Side-chain replacements in a minibinder modelled against flagellar protein FliL

The starting design was a 93-residue minibinder that sat with its second helix against FliL, a flagellar protein from Alphaproteobacteria.

Target sequence: MRRRLFLVLLGSAAFGLAAGPVRAEAFMALATRTLRGDPARLGWSSLRAGFRVQFPVAASGRKFMDRQHDVMDAVERALERARYDPNGGAQERERLARLIEDTVRRAAPRGTVSRVYDVWIEAR

Starting binder sequence: MNVTPLPAENTDLELDRMIVEGLREAPDDADMEELMDVVQAAVEEYIERLEAAGEADDSWKYTFAFRLTGGRTLPVTVYRDGDGTLPILFILA

Structure prediction before any mutation:
Amino acid sequence: MRRRLFLVLLGSAAFGLAAGPVRAEAFMALATRTLRGDPARLGWSSLRAGFRVQFPVAASGRKFMDRQHDVMDAVERALERARYDPNGGAQERERLARLIEDTVRRAAPRGTVSRVYDVWIEAR
Amino acid sequence: MNVTPLPAENTDLELDRMIVEGLREAPDDADMEELMDVVQAAVEEYIERLEAAGEADDSWKYTFAFRLTGGRTLPVTVYRDGDGTLPILFILA
């Protein structure tokens, strides 16, 4: 969103909306395909992950959806190289969840992602 | 809750009905996470039916829209990539 200073100096998403149309938040649930890995190198032989994304407005969600193939490709590539012990507990899960979030934010259109959350991992 | 399906382009009547049935069982004050859980469960059941029919490898994108209790509108997009195993849901709160 570009700054458009008409009567007001600020260009952030909060402008013009107190009396304007209501903007609804948008959400998306996504999952990877089942990935195959070398358990000697990575700790797992198969891994699938999913997560939810919150967007500030529906237009951000639609822009993200137009690029979701690229985002999910990036997530899958990052996970294919990631060590993860399926029995490693919450700290291990949080580390992988952070990798997923960082990858999503880097690959997604700028400014579209408010939150990445509800990460789940199924691995063997 | 009260659920009225609204017109949407490129929809699927069976999946629409399954989502409506699930949403109608949700509480009137269901939050977005509860609504997403309901929609995702309906979509997962729909995919199980496709798998049983031997049609699970197709790619598709369906859109839906629902008027909910309190006047909220819930548009939903469900996308399935033939290489993937779960749909992608887009829900507007």
């Amino acid at each position: 969103m570009r700054r458009r200073l008409f009567l007001v100096l600020l260009g952030s998403a909060a402008f013009g909306l107190a009396a304007g149309p209501v903007r609804a938040e948008a959400f998306m649930a996504l999952a990877t395909r089942t990935l195959r890995g070398d358990p000697a190198r990575l700790g797992w032989s198969s891994l699938r992950a999913g997560f939810r994304v919150q967007f500030p407005v529906a237009a951000s969600g639609r822009k993200f959806m137009d690029r979701q193939h690229d985002v999910m490709d990036a997530v899958e590539r990052a996970l294919e190289r990631a060590r993860y012990d399926p029995n490693g507990g919450a700290q291990e899960r949080e580390r992988l969840a952070r990798l997923i979030e960082d990858t999503v934010r880097r690959a997604a259109p700028r400014g579209t992602v408010s939150r990445v959350y509800d990460v789940w991992i199924e691995a063997r | 809750m009260n659920v009225t399906p609204l017109p949407a382009e490129n929809t699927d009547l069976e999946l629409d009905r399954m989502i409506v049935e699930g949403l109608r069982e949700a509480p009137d004050d269901a939050d977005m996470e509860e609504l997403m859980d309901v929609v995702q469960a309906a979509v997962e059941e729909y995919i199980e039916r496709l798998e049983a029919a031997g049609e699970a490898d197709d790619s598709w994108k369906y859109t839906f829209a629902f008027r909910l209790t309190g006047g909220r509108t819930l548009p939903v997009t469900v996308y399935r990539d033939g290489d993937g195993t779960l749909p992608i849901l887009f829900i507007l709160a």

On that helix, Met32 and Met36 rested on target Phe27. Binder Glu33 and Asp37 formed salt bridges with target Arg52, and binder Gln40 hydrogen-bonded to the same arginine. All structures and outcomes here were computed rather than measured, and real binding may differ. Replaced residues always belonged to the binder.

1. The first mutant had asparagine in place of Leu89, a fourth-strand residue that grazed target Phe27, Met28 and Ala29. Against the starting design, predicted binding was worse. The binder shifted, and Asn89 found no lasting partner. A polar amide probably suited this hydrophobic surface less well than leucine.

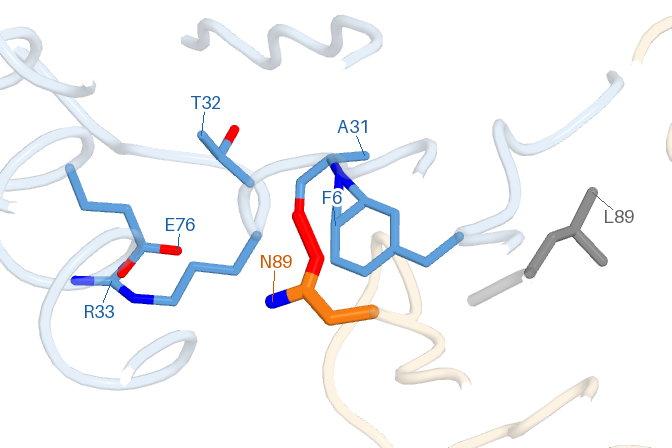
Asparagine (orange) in place of Leu89 (gray), near target Ala31, Thr32 and Arg33 (blue), with the old binder overlaid on the new pose. These views use one predicted model apiece and draw its polar contacts as dashes; the discussion ignores those that don't recur across predictions.

2. This mutant had histidine in place of Pro75, tyrosine in place of Arg80 and valine in place of Ile91. Only Ile91 had reached the target, brushing Glu25 and Ala26. Next to the starting design, the mutant was predicted to bind far better, and it became the current lead. In a shifted pose, Val91 lay against target Ala58, binder Gln40 met target Ala29, and binder Arg72 formed a salt bridge with target Glu25. The new seating may explain the gain, but no single replacement could be credited.

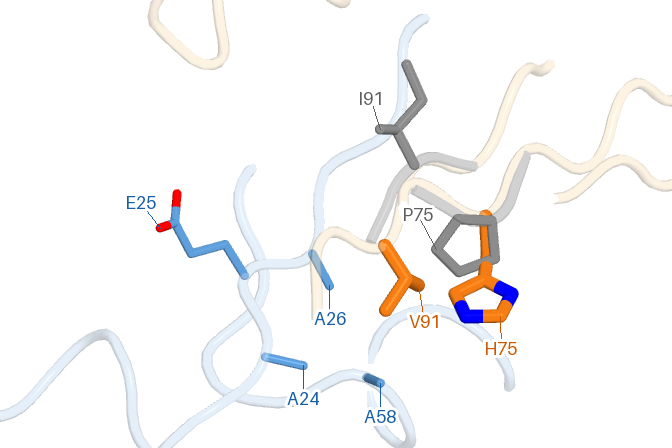
Valine in place of Ile91 and histidine in place of Pro75, with target Glu25, Ala26 and Ala58.

3. Tyrosine went in place of Glu48, asparagine in place of Leu92 and isoleucine in place of Ala93. Glu48 had no steady partner, Leu92 shared a backbone hydrogen bond with target Glu25, and Ala93 grazed target Ala24. Relative to the current lead, the modelled interaction was weaker. Ile93 took over the bond to Glu25, and Asn92 met target Ala26 and Ala58. The accompanying shift cost contacts elsewhere, including those with target Met65 and Thr32, which perhaps outweighed the gains.

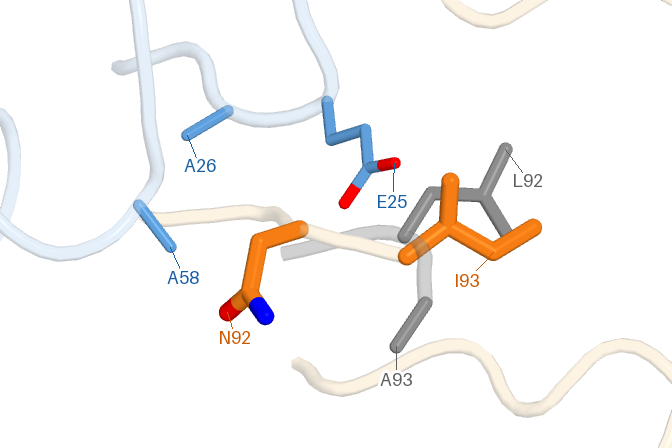
Asparagine in place of Leu92 and isoleucine in place of Ala93, with target Glu25, Ala26 and Ala58.

4. Glutamine went in place of Asp16, a first-helix residue with no stable target contact. Mutant and current lead came out about equivalent in the prediction. Gln16 also stayed clear of the target, so its lost charge probably mattered little.

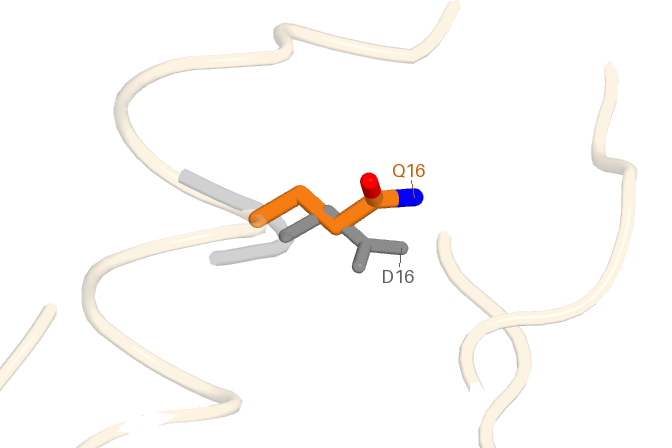
Glutamine in place of Asp16, with no target residue close enough to draw.

5. Valine went in place of Pro87, which lay in the fourth strand against target Gln68. Next to the current lead, this mutant was predicted to bind better, and it was carried forward. Val87 reached target Met28 and Met65 as well as Gln68. As the pose shifted, binder Thr85 met target Met72, while some contacts lapsed, including the salt bridge from binder Arg72. Valine probably covered this methionine-rich patch more fully, and it suits a strand better than proline does.

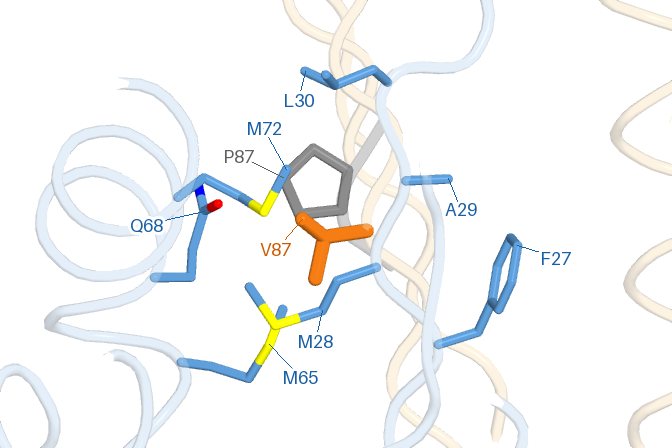
Valine in place of Pro87, with target Met28, Met65, Gln68 and Met72.

6. This mutant had tryptophan in place of Gln40, leucine in place of Ile88 and valine in place of Leu89. Gln40 had touched target Phe27 and Arg52, Ile88 had paired with the Phe27 backbone, and Leu89 had nestled against target Phe55, Gly61 and Met65. Relative to the current lead, the computed interaction was far weaker. The binder sat differently, with Trp40 on target Ala31, Thr32 and Arg33, Leu88 paired with Ala31, and Val89 on target Met72. Together the replacements apparently undid the earlier fit.

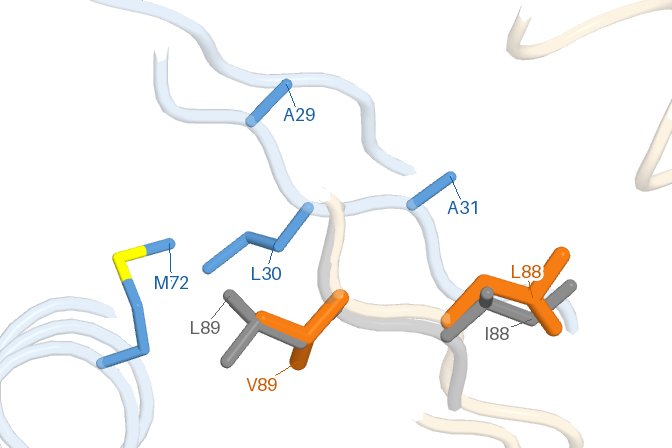
Valine in place of Leu89 and leucine in place of Ile88, with target Ala29, Ala31 and Met72.

7. Leucine in place of Ile88 and valine in place of Leu89 were next combined with tyrosine in place of Phe90, whose backbone had bonded to target Glu25. Against the current lead, predicted binding was worse. The pairing slid by two residues, joining Leu88 to target Ala29 and Tyr90 to target Phe27. Val89 met target Ala14, Phe15 and Met28, and binder Val87 left target Met65. Reduced packing around Met65 was a plausible cause.

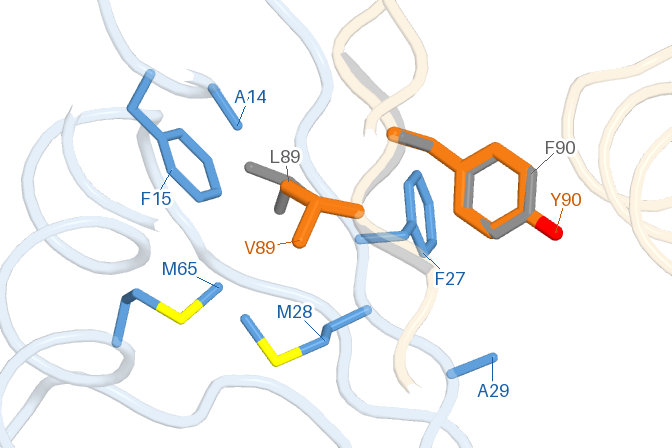
Valine in place of Leu89 and tyrosine in place of Phe90, with target Phe15, Phe27 and Met28.

8. Asparagine went in place of Asp28, glutamate in place of Tyr80 and lysine in place of Val87. Asp28 lay in a loop without steady contacts, Tyr80 hydrogen-bonded to target Thr32, and Val87 covered the methionine patch. Next to the current lead, the mutant was predicted to bind far worse. Glu80 lost the bond. Lys87 hydrogen-bonded to target Gln68, but both it and binder Leu89 were off target Met65. A charge on this greasy surface was probably costly, although it was not tested alone.

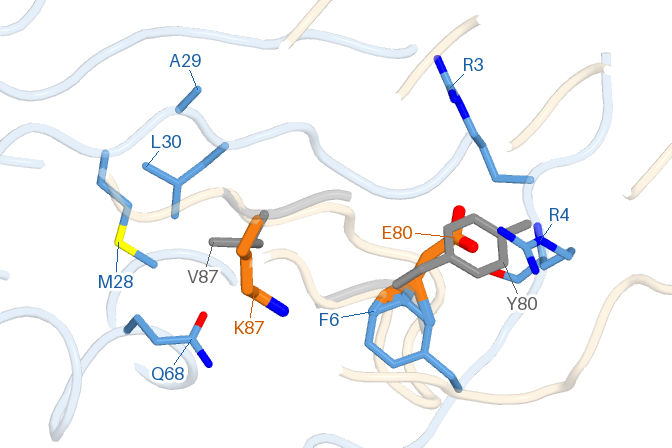
Lysine in place of Val87 and glutamate in place of Tyr80, with target Met28, Leu30 and Gln68.

9. This mutant had glutamate in place of Arg49, proline in place of Val87 and glutamate in place of Val91. Arg49 had no steady partner, Val87 held the methionine patch, and Val91 skimmed target Val22 to Ala24 and Ala58. Relative to the current lead, the modelled interaction was far weaker. Pro87 kept only target Gln68, while Glu91 gained a salt bridge with target Arg62. Reversing the replacement in mutant 5 probably explained part of the loss.

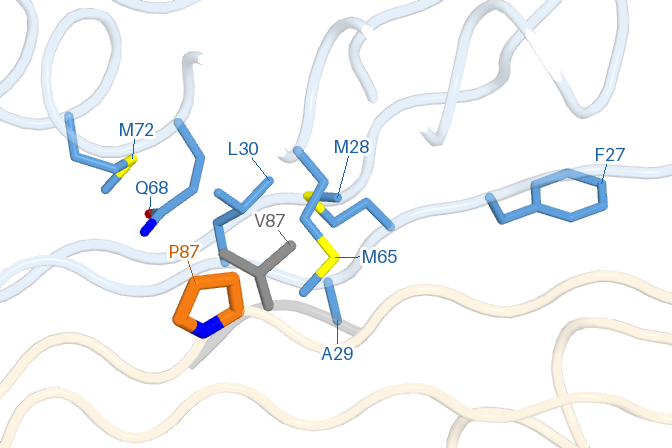
Proline in place of Val87, with target Met28, Met65 and Gln68.

10. Valine went in place of Pro27, tyrosine in place of Leu89 and isoleucine in place of Phe90. Pro27 lay off the interface, Leu89 touched target Phe55, Gly61 and Met65, and Phe90 paired with target Glu25. Against the current lead, predicted binding was far worse. The binder could not be placed reliably, so no contacts explained the result. Crowding by the larger Tyr89 was one possibility.

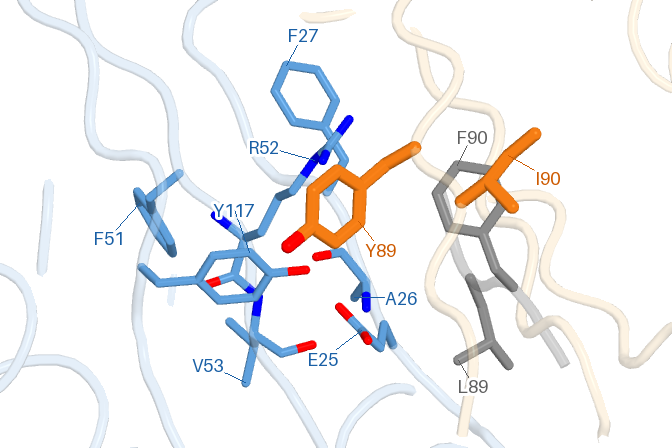
Tyrosine in place of Leu89 and isoleucine in place of Phe90, overlaid on the earlier pose near target Glu25, Phe27 and Arg52.

11. Methionine went in place of Val87, which touched target Met28, Met65 and Gln68. Next to the current lead, the mutant was predicted to bind about equally well, and valine was retained. Met87 lay on target Gln68 and Met72, and binder Arg72 regained its salt bridge with target Glu25. The patch apparently accepted a flexible hydrophobic side chain too.

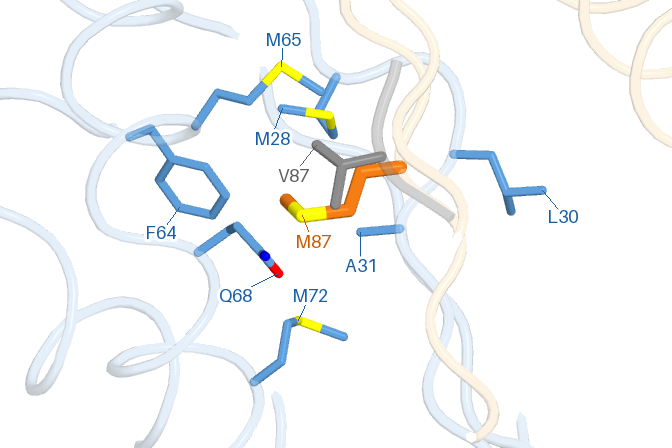
Methionine in place of Val87, with target Met65, Gln68 and Met72.

12. This mutant had glycine in place of Asp37, proline in place of Ile88 and methionine in place of Phe90. Asp37 had formed a salt bridge with target Arg52, while Ile88 and Phe90 had paired with target Phe27 and Glu25. Relative to the current lead, the computed interaction was far weaker. No dependable pose emerged. On chemical grounds, glycine could not keep the salt bridge, and proline lacked the backbone NH used in strand pairing; either may have contributed.

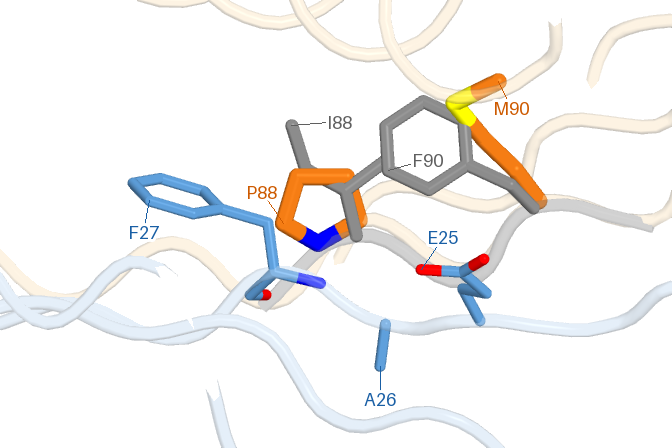
Methionine in place of Phe90 and proline in place of Ile88, overlaid on the earlier pose beside target Glu25 to Phe27.

13. Aspartate went in place of Glu33, phenylalanine in place of Gln40 and lysine in place of Tyr79. Glu33 lay near the like-charged target Asp118, Gln40 engaged target Phe27 and Arg52, and Tyr79 leaned on target Gln68. Against the current lead, predicted binding was far worse. In a shifted pose, Asp33 formed a salt bridge with Arg52, Phe40 met target Leu5, Leu7, Phe27 and Ala29, and Lys79 had no partner. Losing the glutamine's hydrogen bond and the tyrosine's packing may have outweighed the new contacts.

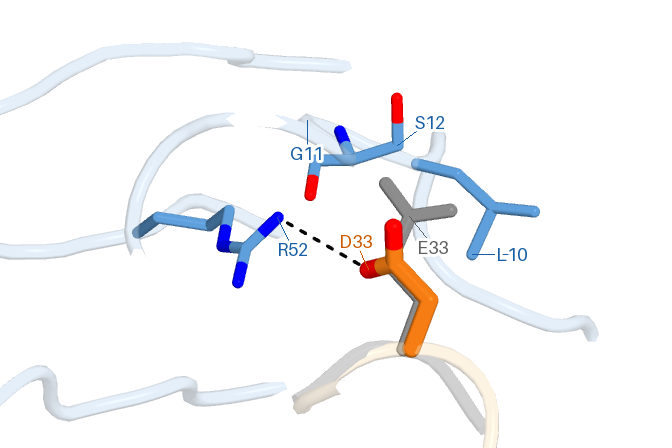
Aspartate in place of Glu33, with target Leu10, Ser12 and Arg52.

14. This mutant had asparagine in place of Glu33 and leucine in place of both Glu44 and Phe90. Glu33 lay near target Asp118, Glu44 brushed target Phe27, and Phe90 paired with target Glu25. Next to the current lead, it was predicted to bind about equally well and was not kept. Asn33 hydrogen-bonded to target Arg52 and Tyr117, Leu44 was free, and Leu90 paired with Phe27 in a shifted pose. Relief of charge repulsion may have been offset by the other changes.

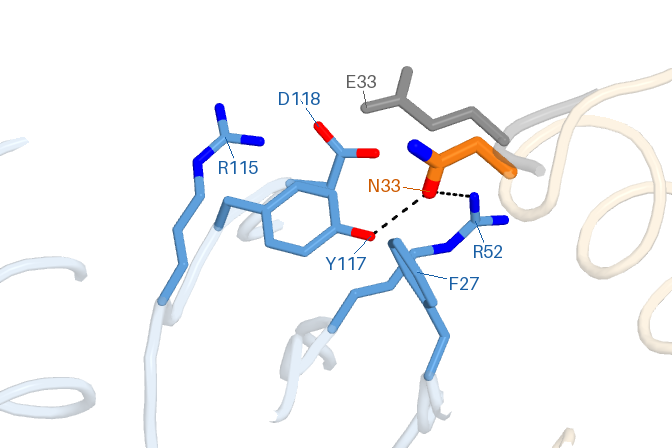
Asparagine in place of Glu33, with target Arg52, Tyr117 and Asp118.

15. Glutamate went in place of Asp28, a loop residue without a steady partner. Relative to the current lead, the modelled interaction was neither clearly stronger nor weaker. Glu28 kept the charge and likewise made no lasting contact, which probably explained the tolerance.

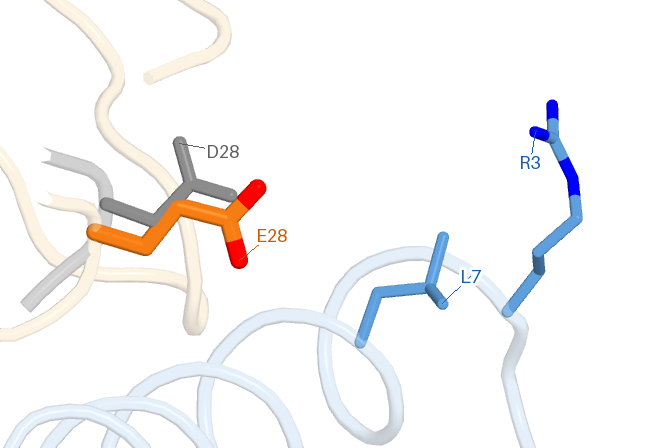
Glutamate in place of Asp28, with target Arg3 and Leu7.

16. Asparagine went in place of Asp28, tryptophan in place of Val87 and leucine in place of Ala93. Asp28 was free, Val87 sat on the methionine patch, and Ala93 grazed target Val22. Against the current lead, predicted binding was far worse. The pose was too uncertain to assign contacts. Tryptophan may have been too bulky between the target's strand and helix, but its effect was not isolated.

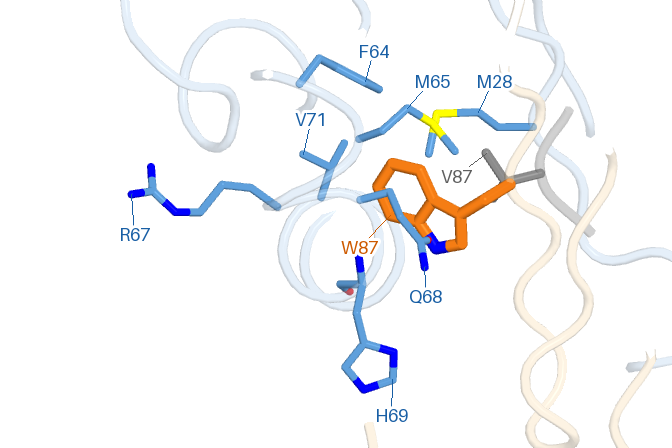
Tryptophan in place of Val87, overlaid on the earlier pose near target Met28, Met65 and Gln68.

17. Tryptophan went in place of Met36, which reached from the second helix to target Glu25 and Arg52. Next to the current lead, the mutant was predicted to bind far worse. The binder shifted, and Trp36 lay instead on target Leu9, Phe27 and Ala29. The rigid ring probably could not fit where the slender methionine had.

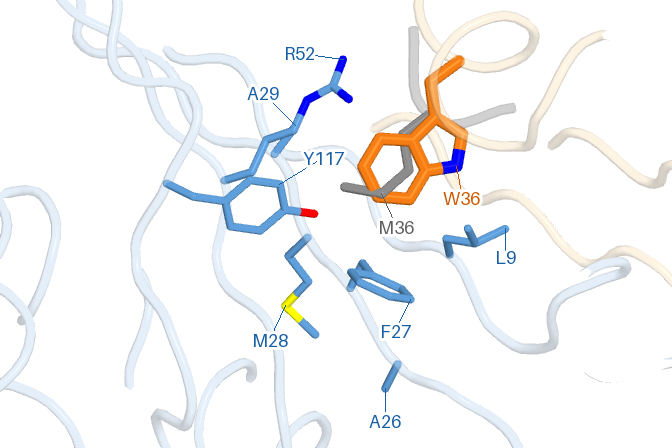
Tryptophan in place of Met36, with target Leu9, Phe27, Ala29 and Arg52.

18. Glutamate went in place of Asp83, a loop residue in glancing contact with target Arg33. Relative to the current lead, the computed interaction was essentially unchanged. Glu83 touched Arg33 just as lightly, so the extra length apparently added nothing.

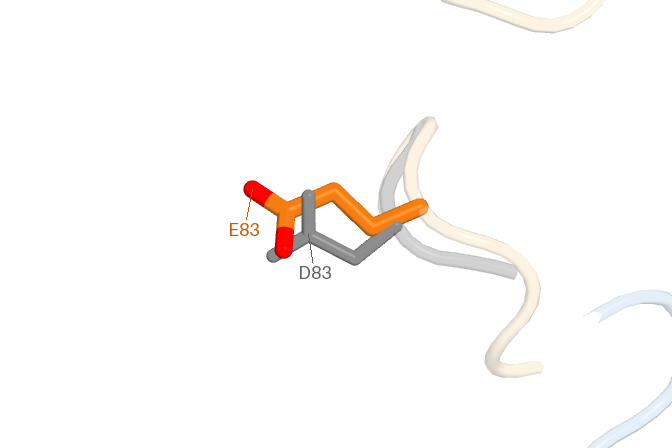
Glutamate in place of Asp83, with no target residue close enough to draw.

19. This mutant had serine in place of Tyr80, tyrosine in place of Asp83 and aspartate in place of Leu92. Tyr80 had hydrogen-bonded to target Thr32, Asp83 had grazed target Arg33, and Leu92 had paired with target Arg23. Mutant and current lead came out about equivalent in the prediction. Ser80 lost contact, Tyr83 still grazed Arg33, and Asp92 paired with the backbone of target Glu25 despite their like charges. These side chains seemed dispensable, although opposing effects may have cancelled.

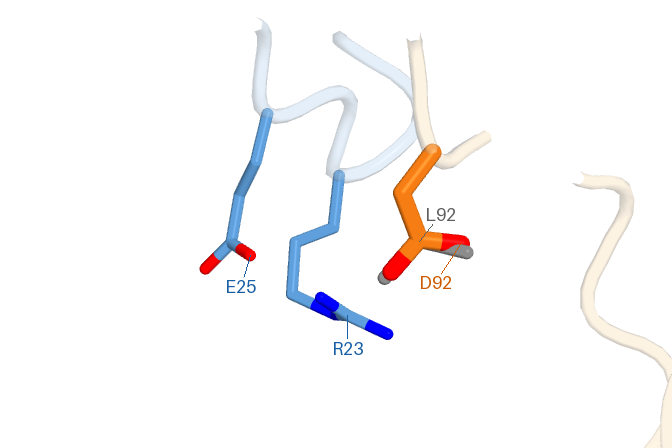
Aspartate in place of Leu92, with target Arg23 and Glu25.

The best design overall was mutant 5, which carried His75, Tyr80, Val87 and Val91. It was predicted to bind far better than the starting design, and its interface was modelled with confidence.

Final binder sequence: MNVTPLPAENTDLELDRMIVEGLREAPDDADMEELMDVVQAAVEEYIERLEAAGEADDSWKYTFAFRLTGGRTLHVTVYYDGDGTLVILFVLA

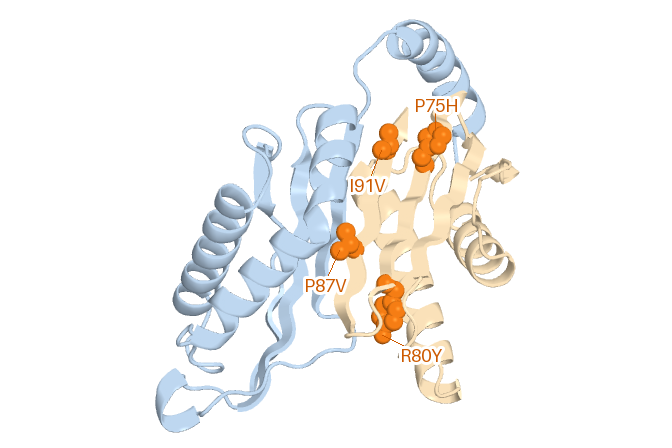
The final complex, with the target pale blue, the binder pale orange and side chains that differ from the start as orange spheres.

Overall, the predictions favored a binder whose fourth strand paired with the target, with the backbones of Gly84, Leu86, Ile88, Phe90 and Leu92 bonded along target Arg23 to Thr32. Between these, they favored moderately sized hydrophobic side chains facing the target's helix: valine or methionine at binder position 87, near target Gln68 and the surrounding methionines, and leucine at 89, against target Phe55, Gly61 and Met65. On the binder's second helix, they favored a flexible Met36, with the acidic Asp37 and polar Gln40 engaging target Arg52, although the latter two were replaced only in combinations.

Single replacements argued against proline at binder position 87, asparagine at 89 and tryptophan at 36. Combined replacements suggested, less certainly, avoiding charge or great bulk at 87, proline at 88, valine or tyrosine at 89, and aromatic rings at 40. Conservative changes at positions 16, 28 and 83 made little predicted difference.